# Minibinder substitutions against a Sushi domain of bovine C4b-binding protein

The target is a Sushi domain of the C4b-binding protein alpha chain from Bos taurus.

Target sequence: NGCLGLPHIPHALWERYDHQTQTEQQVYDIGFVLSYKCHFGYKPETDGPTTVTCQSNLEWSPYIECKE

Starting minibinder sequence: SRLEQLRKKLFRDLLALLDDNEAAFKRVVSDARWKEVRAELRTDLITVFQNHEGALLEAKSESAFNRVASKARALAKSFLKLAHRILKRAN

Backbone model:
């Protein structure tokens, strides 16, 4: 069991992690952490890590929005 | 192979967007500022390609490949359009 696919994070790009695959059918284990960055002209809205974690409820954790 | 050639072409096409849009950017920022912005945008475009590379490698037909490539091209163009608006607004 795990999270199916990746969450959609507007104005963000996933940071490269050893040939990471971006498919809707990939299942990520509970506890898996993905890191992202905001693209040019955007910054994280609040302080904190720009990561998401696959939670035990099989949903990705809340993300910090990328704002202009 | 054909799909490998298409993948290499996609990478080149994404980076070529910087050249295609250079004149538009230079109308809103100085040449020195453009040099800095171009480097940052190039990194973003490489990341766009990398974010789609897995799906491109898993594509089993040219049709499946083209669907993923179209998403990558659209996202890259959207990033450049937004960057241009942000720079224009700042000036």
């Amino acid at each position: 069991n795990g999270c199916l696919g990746l969450p959609h994070i507007p104005h963000a790009l996933w940071e490269r992690y050893d040939h990471q695959t971006q498919t809707e059918q990939q299942v990520y284990d509970i506890g898996f952490v993905l890191s992202y960055k905001c693209h040019f002209g955007y910054k994280p809205e609040t302080d904190g890590p720009t990561t998401v974690t696959c939670q035990s409820n099989l949903e990705w954790s809340p993300y910090i929005e990328c704002k202009e | 192979s054909r799909l490998e050639q298409l993948r290499k072409k996609l990478f080149r096409d994404l980076l070529a967007l910087l050249d295609d849009n250079e004149a538009a950017f230079k109308r809103v920022v100085s040449d020195a500022r453009w040099k800095e912005v171009r480097a940052e945008l190039r990194t973003d475009l490489i990341t766009v390609f990398q974010n789609h590379e897995g799906a491109l490698l898993e594509a089993k037909s040219e049709s499946a490949f083209n669907r993923v490539a179209s998403k990558a091209r659209a996202l890259a163009k959207s990033f450049l359009k937004l960057a241009h608006r942000i720079l224009k607004r700042a000036n």

All structures and effects described here are computed with a structural model, so they are plausible predictions that no measurement has verified.

## Round 1: aspartate 44 to serine

Here is what changing aspartate 44 to serine is predicted to do to this binder: it lowers affinity. In the starting design, which serves as the template, Asp44 sits on helix 2 against target Leu13 and His39. It forms a salt bridge with target Lys37 and a hydrogen bond to the backbone of target Phe40.

The serine variant cannot be placed reliably on the target. A short, neutral side chain probably cannot replace a carboxylate that serves both a lysine and a backbone amide. The template keeps Asp44.

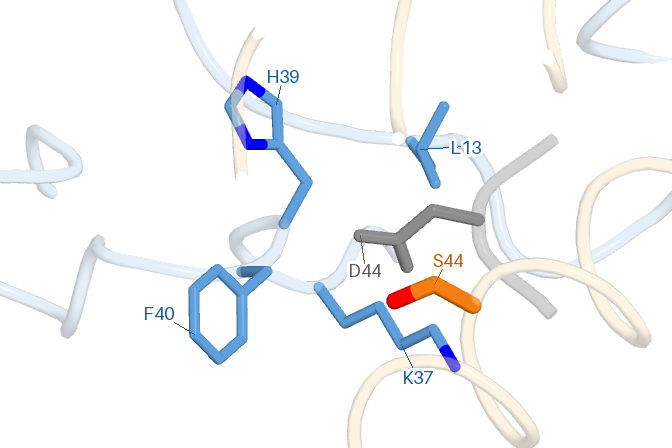
Aspartate 44 to serine, with the old side chain in gray, the new one in orange, and target Leu13, Lys37, His39 and Phe40 in blue. These views use one predicted model apiece and draw its polar contacts as dashes; some don't hold up in repeat predictions, and the text doesn't count them.

## Round 2: leucine 87 to isoleucine

According to the structural model, changing leucine 87 to isoleucine decreases binding to the target. Leu87, on binder helix 3, rests against target Phe40, whereas the variant has no dependable bound structure. The two side chains are equally large and both hydrophobic, which points to shape: branching next to the backbone may fit the aromatic ring less well. Leu87 stays.

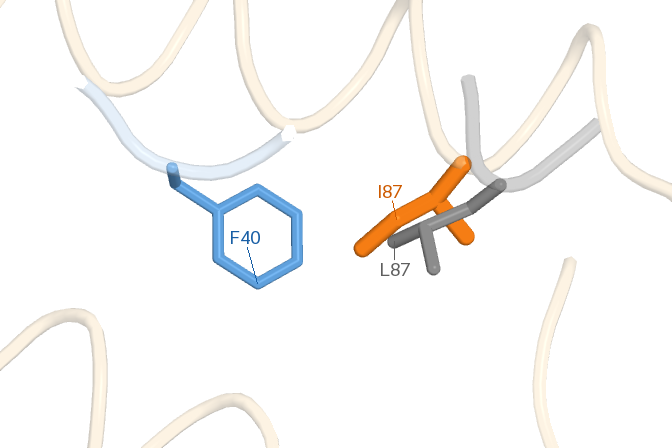
Leucine 87 to isoleucine, beside target Phe40.

## Round 3: alanine 83 to methionine

In the alanine 83 to methionine variant, the binder's predicted hold on the target is weaker. Ala83 lies a turn from Leu87 on binder helix 3, and its methyl group also meets target Phe40. With methionine, the binding arrangement becomes uncertain. The helix likely comes too close to the target here to admit a long side chain, and the template retains alanine.

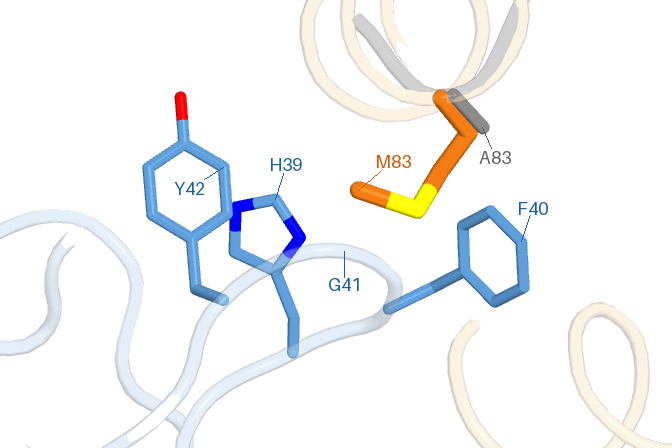
Alanine 83 to methionine, overlaid on the template's pose, with target His39, Phe40, Gly41 and Tyr42.

## Round 4: asparagine 51 to isoleucine

Carrying the asparagine 51 to isoleucine substitution, the binder forms a modelled interaction that is weaker than the template's. Asn51, on binder helix 2, lies against target Trp14 and hydrogen bonds to its backbone. The variant yields no trustworthy complex. Isoleucine's side chain cannot make that bond, and added hydrophobic surface apparently does not compensate. The substitution is dropped.

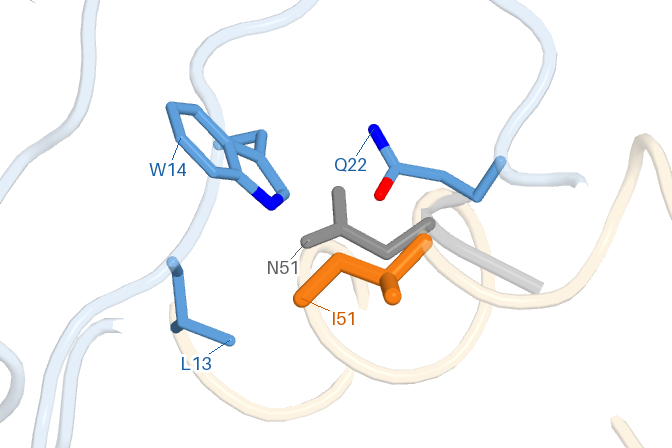
Asparagine 51 to isoleucine, overlaid on the template's pose, with target Leu13, Trp14 and Gln22.

## Round 5: glutamate 40 to aspartate

If glutamate 40 is changed to aspartate, the binder is expected to bind less strongly. Glu40, on binder helix 2, leans on target Phe40 and has no salt bridge to the target. Aspartate preserves the charge but is a methylene shorter, and the model no longer positions the binder with confidence. The longer chain may be needed to reach the ring while holding the polar end clear. Glu40 remains.

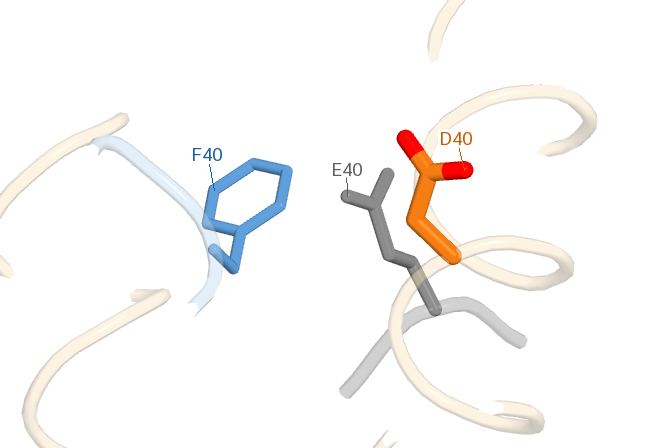
Glutamate 40 to aspartate in the binder, next to target Phe40.

## Round 6: glutamate 40 to glutamine

Here is what changing glutamate 40 to glutamine does in the model: it keeps affinity about the same. Binder Gln40 contacts target Phe40 just as glutamate does. Since glutamine has similar length and no charge, reach appears to matter more here than negative charge. With no clear gain, the template keeps glutamate.

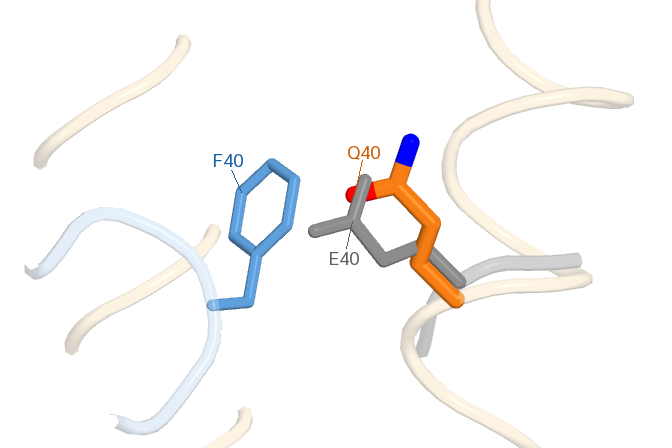
Glutamate 40 to glutamine in the binder, next to target Phe40.

## Round 7: glutamate 40 to lysine

According to the structural model, changing glutamate 40 to lysine decreases binding. Lysine has methylene groups that could take over the contact with target Phe40, yet the variant finds no well-defined placement. Its positive charge or its extra length may be responsible, and this round cannot separate the two. The template is unchanged.

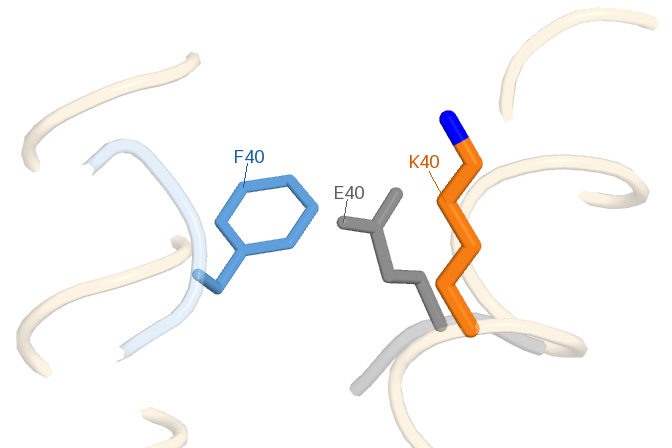
Glutamate 40 to lysine in the binder, next to target Phe40.

## Round 8: leucine 41 to phenylalanine

In the leucine 41 to phenylalanine variant, the binder's computed hold on the target is essentially unchanged. Both side chains reach target Phe40 from helix 2. Elsewhere, binder Phe79 gains contact with target Phe40 and loses it with target Leu13. The added ring seems to be accommodated by trading one hydrophobic contact for another, with no net benefit. Leu41 stays in the template.

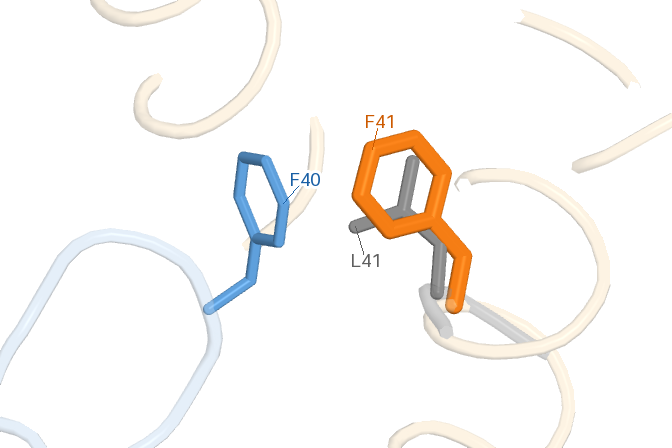
Leucine 41 to phenylalanine, beside target Phe40.

## Round 9: aspartate 44 to methionine

Carrying the aspartate 44 to methionine substitution, the binder is predicted to interact more weakly than the template does. No reliable bound arrangement emerges. Methionine could in principle lie along target Leu13, but it cannot form the salt bridge to target Lys37 and is a poor partner for the backbone of target Phe40. Those polar links probably outweigh any extra nonpolar contact, and Asp44 is kept.

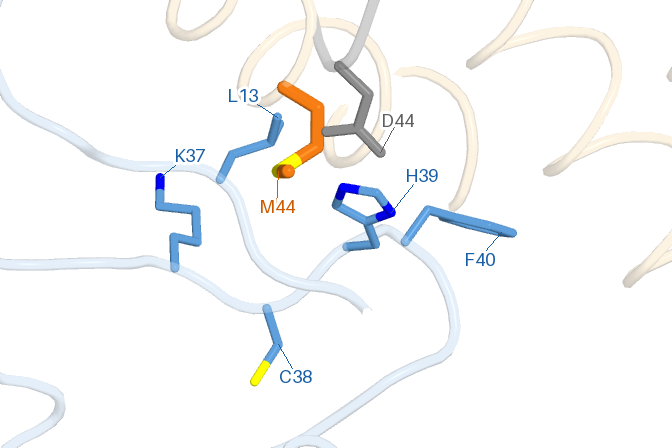
Aspartate 44 to methionine, with target Leu13, Lys37, Cys38, His39 and Phe40.

## Round 10: aspartate 44 to valine

If aspartate 44 is changed to valine, the binder is expected to bind less strongly. Its position on the target is again unresolved. Valine is near aspartate in size but offers neither the salt bridge nor the hydrogen bond. Taken with serine and methionine, this suggests that the shared problem is loss of the carboxylate. Valine is not carried forward.

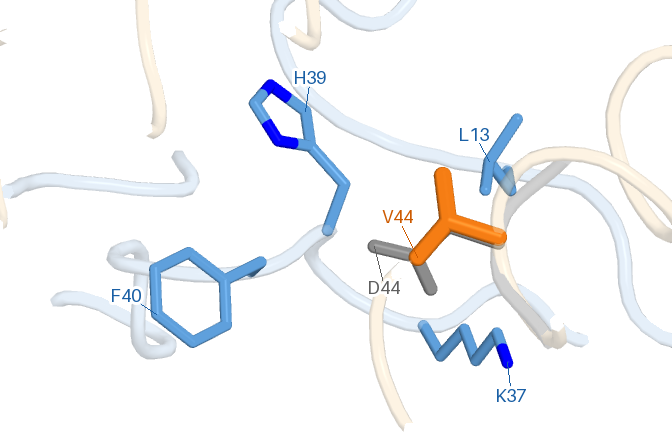
Aspartate 44 to valine, overlaid on the template's pose, with target Leu13, Lys37, His39 and Phe40.

## Round 11: phenylalanine 79 to leucine

Here is what changing phenylalanine 79 to leucine does to predicted affinity: it raises it greatly. Phe79, on binder helix 3, touches target Leu13 and His39, and leucine keeps only the His39 contact. On binder helix 2, however, Thr47 now reaches target Lys37 and Val48 reaches target Leu13.

A likely reading is that the bulky ring holds helix 2 slightly off the target, and a smaller hydrophobic residue lets it settle. A substitution can thus help even while losing a contact of its own. This variant becomes the template.

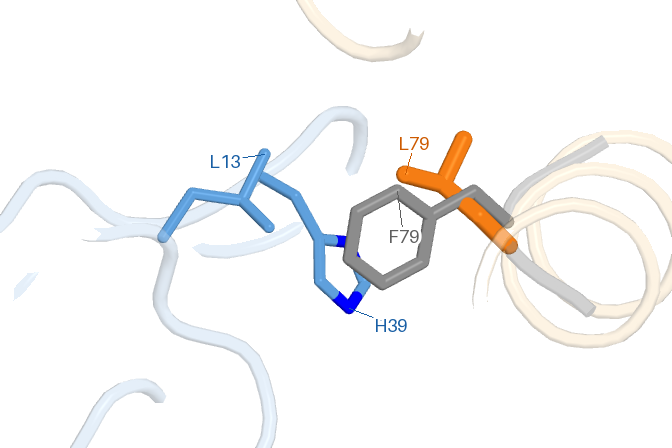
Phenylalanine 79 to leucine, with target Leu13 and His39.

## Round 12: aspartate 44 to asparagine

According to the structural model, changing aspartate 44 to asparagine sharply decreases binding relative to the new template. The variant has no convincing docked structure. Asparagine nearly matches aspartate in shape and can still form hydrogen bonds, so this is the most direct sign that the negative charge matters, presumably through pairing with target Lys37. Asp44 stays.

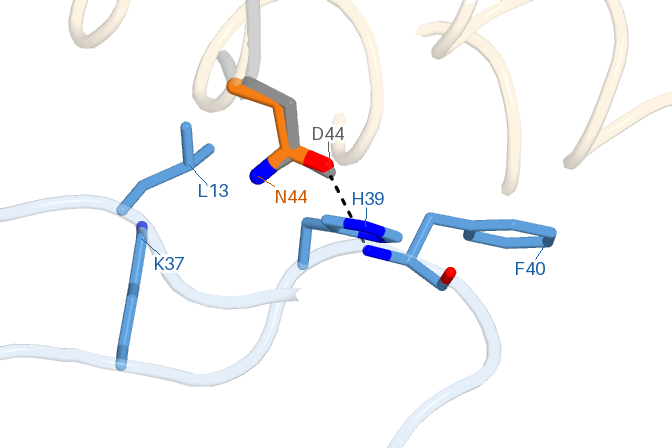
Aspartate 44 to asparagine, with target Leu13, Lys37, His39 and Phe40.

## Round 13: threonine 47 to methionine

In the threonine 47 to methionine variant, the binder's predicted hold on the target is stronger. Thr47, on binder helix 2, contacts target Leu13 and Lys37. Methionine keeps both and extends to target Glu15, while binder Ile86 loses touch with target Tyr42.

The long, flexible side chain probably covers more of the target's leucine and the nonpolar stems of its charged neighbors. Methionine also generally suits a helix better than threonine does. Met47 joins Leu79 in the template.

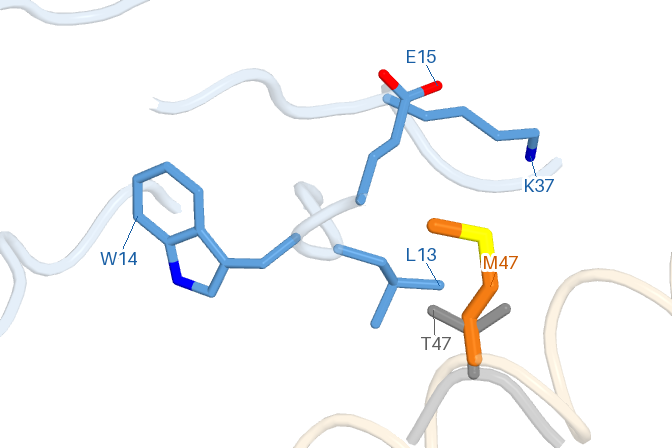
Threonine 47 to methionine, with target Leu13, Trp14, Glu15 and Lys37.

## Round 14: leucine 41 to tyrosine

Carrying the leucine 41 to tyrosine substitution, the binder forms a modelled interaction far weaker than the template's. Binder Leu41 sits against target Phe40, but tyrosine makes no consistent contact with the target. Because phenylalanine is tolerated in round 8, the hydroxyl is a plausible cause, adding length and polarity at a hydrophobic spot. The template has since changed at positions 47 and 79, however, so the comparison is imperfect. Leu41 is retained.

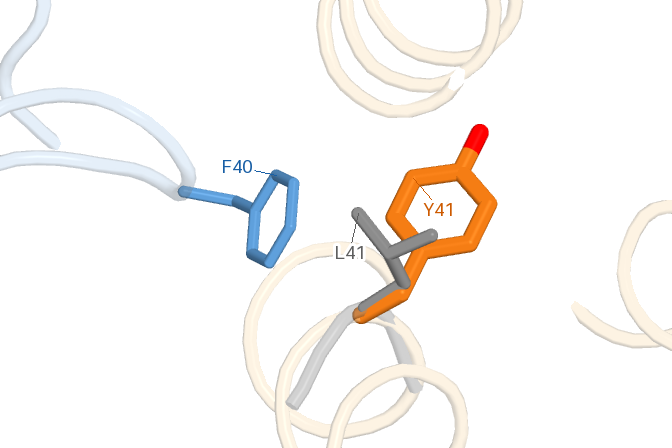
Leucine 41 to tyrosine, with target Phe40.

## Round 15: leucine 79 to isoleucine

If leucine 79 is changed to isoleucine, the binder is expected to bind more strongly. Binder Leu79 touches only target His39, while isoleucine touches target Leu13 as well. Its different branching seems to span both residues without the bulk of phenylalanine. The same exchange is unfavorable at binder position 87, so the choice between these isomers appears to depend on local shape. Ile79 enters the template alongside Met47.

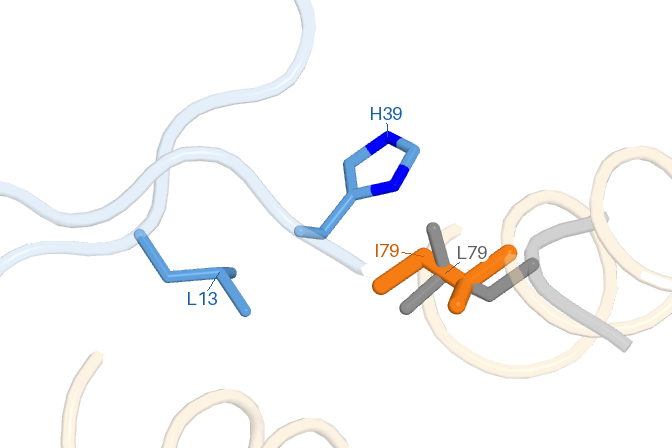
Leucine 79 to isoleucine, with target Leu13 and His39.

## Round 16: alanine 55 to threonine

Here is what changing alanine 55 to threonine does to computed affinity: it leaves it about the same. Ala55, on binder helix 2, only grazes target loop residues Gln22 and Thr23, and threonine brushes these and target Glu24 just as lightly. Binder Glu53 gains a salt bridge with target Arg16, while binder Ile79 loses its contact with target Leu13. These shifts may cancel, or each may matter little. The template keeps Ala55.

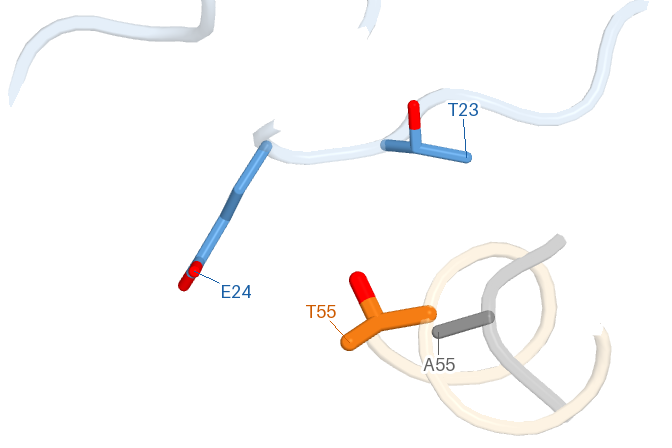
Alanine 55 to threonine, with target Thr23 and Glu24.

## The resulting design: threonine 47 to methionine and phenylalanine 79 to isoleucine

The best design in the series is the round 15 variant, which is predicted to bind far more strongly than the starting design and has a confidently modelled interface.

Final sequence: SRLEQLRKKLFRDLLALLDDNEAAFKRVVSDARWKEVRAELRTDLIMVFQNHEGALLEAKSESAFNRVASKARALAKSILKLAHRILKRAN

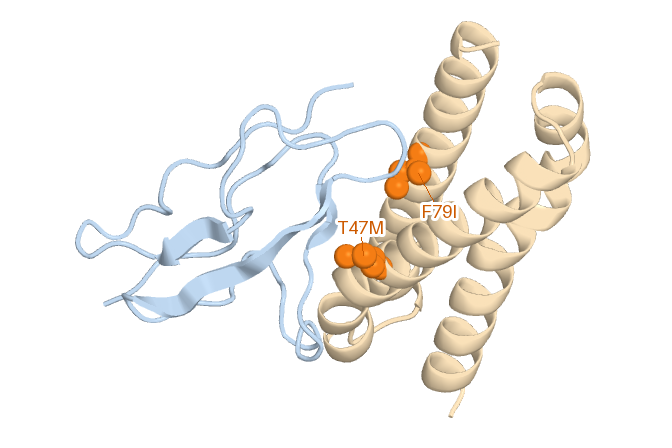
The whole final complex, with the target in pale blue, the binder in pale orange, and the substituted binder side chains Met47 and Ile79 as orange spheres.

## What this target wants from a binder

The predictions favor aspartate at binder position 44, where it pairs with target Lys37 and hydrogen bonds to the backbone of target Phe40. Serine, methionine, valine and even asparagine all fall short. They also favor asparagine over isoleucine at binder position 51, facing the backbone of target Trp14.

Target Phe40 is surrounded by binder Val37, Glu40, Leu41, Ala83 and Leu87, and the modelled fit is selective. Position 40 accepts glutamate or glutamine, and position 41 leucine or phenylalanine. The residues to avoid are aspartate or lysine at 40, tyrosine at 41, methionine at 83 and isoleucine at 87. In the final model, binder Ile86 also meets target Gly41 and Glu68, and binder Arg85 and Arg89 form salt bridges with that glutamate, although no round tests these positions.

The predicted gains lie around target Leu13, Lys37 and His39. There the model favors methionine over threonine at binder position 47, and a medium-sized aliphatic side chain over phenylalanine at binder position 79, with isoleucine ahead of leucine.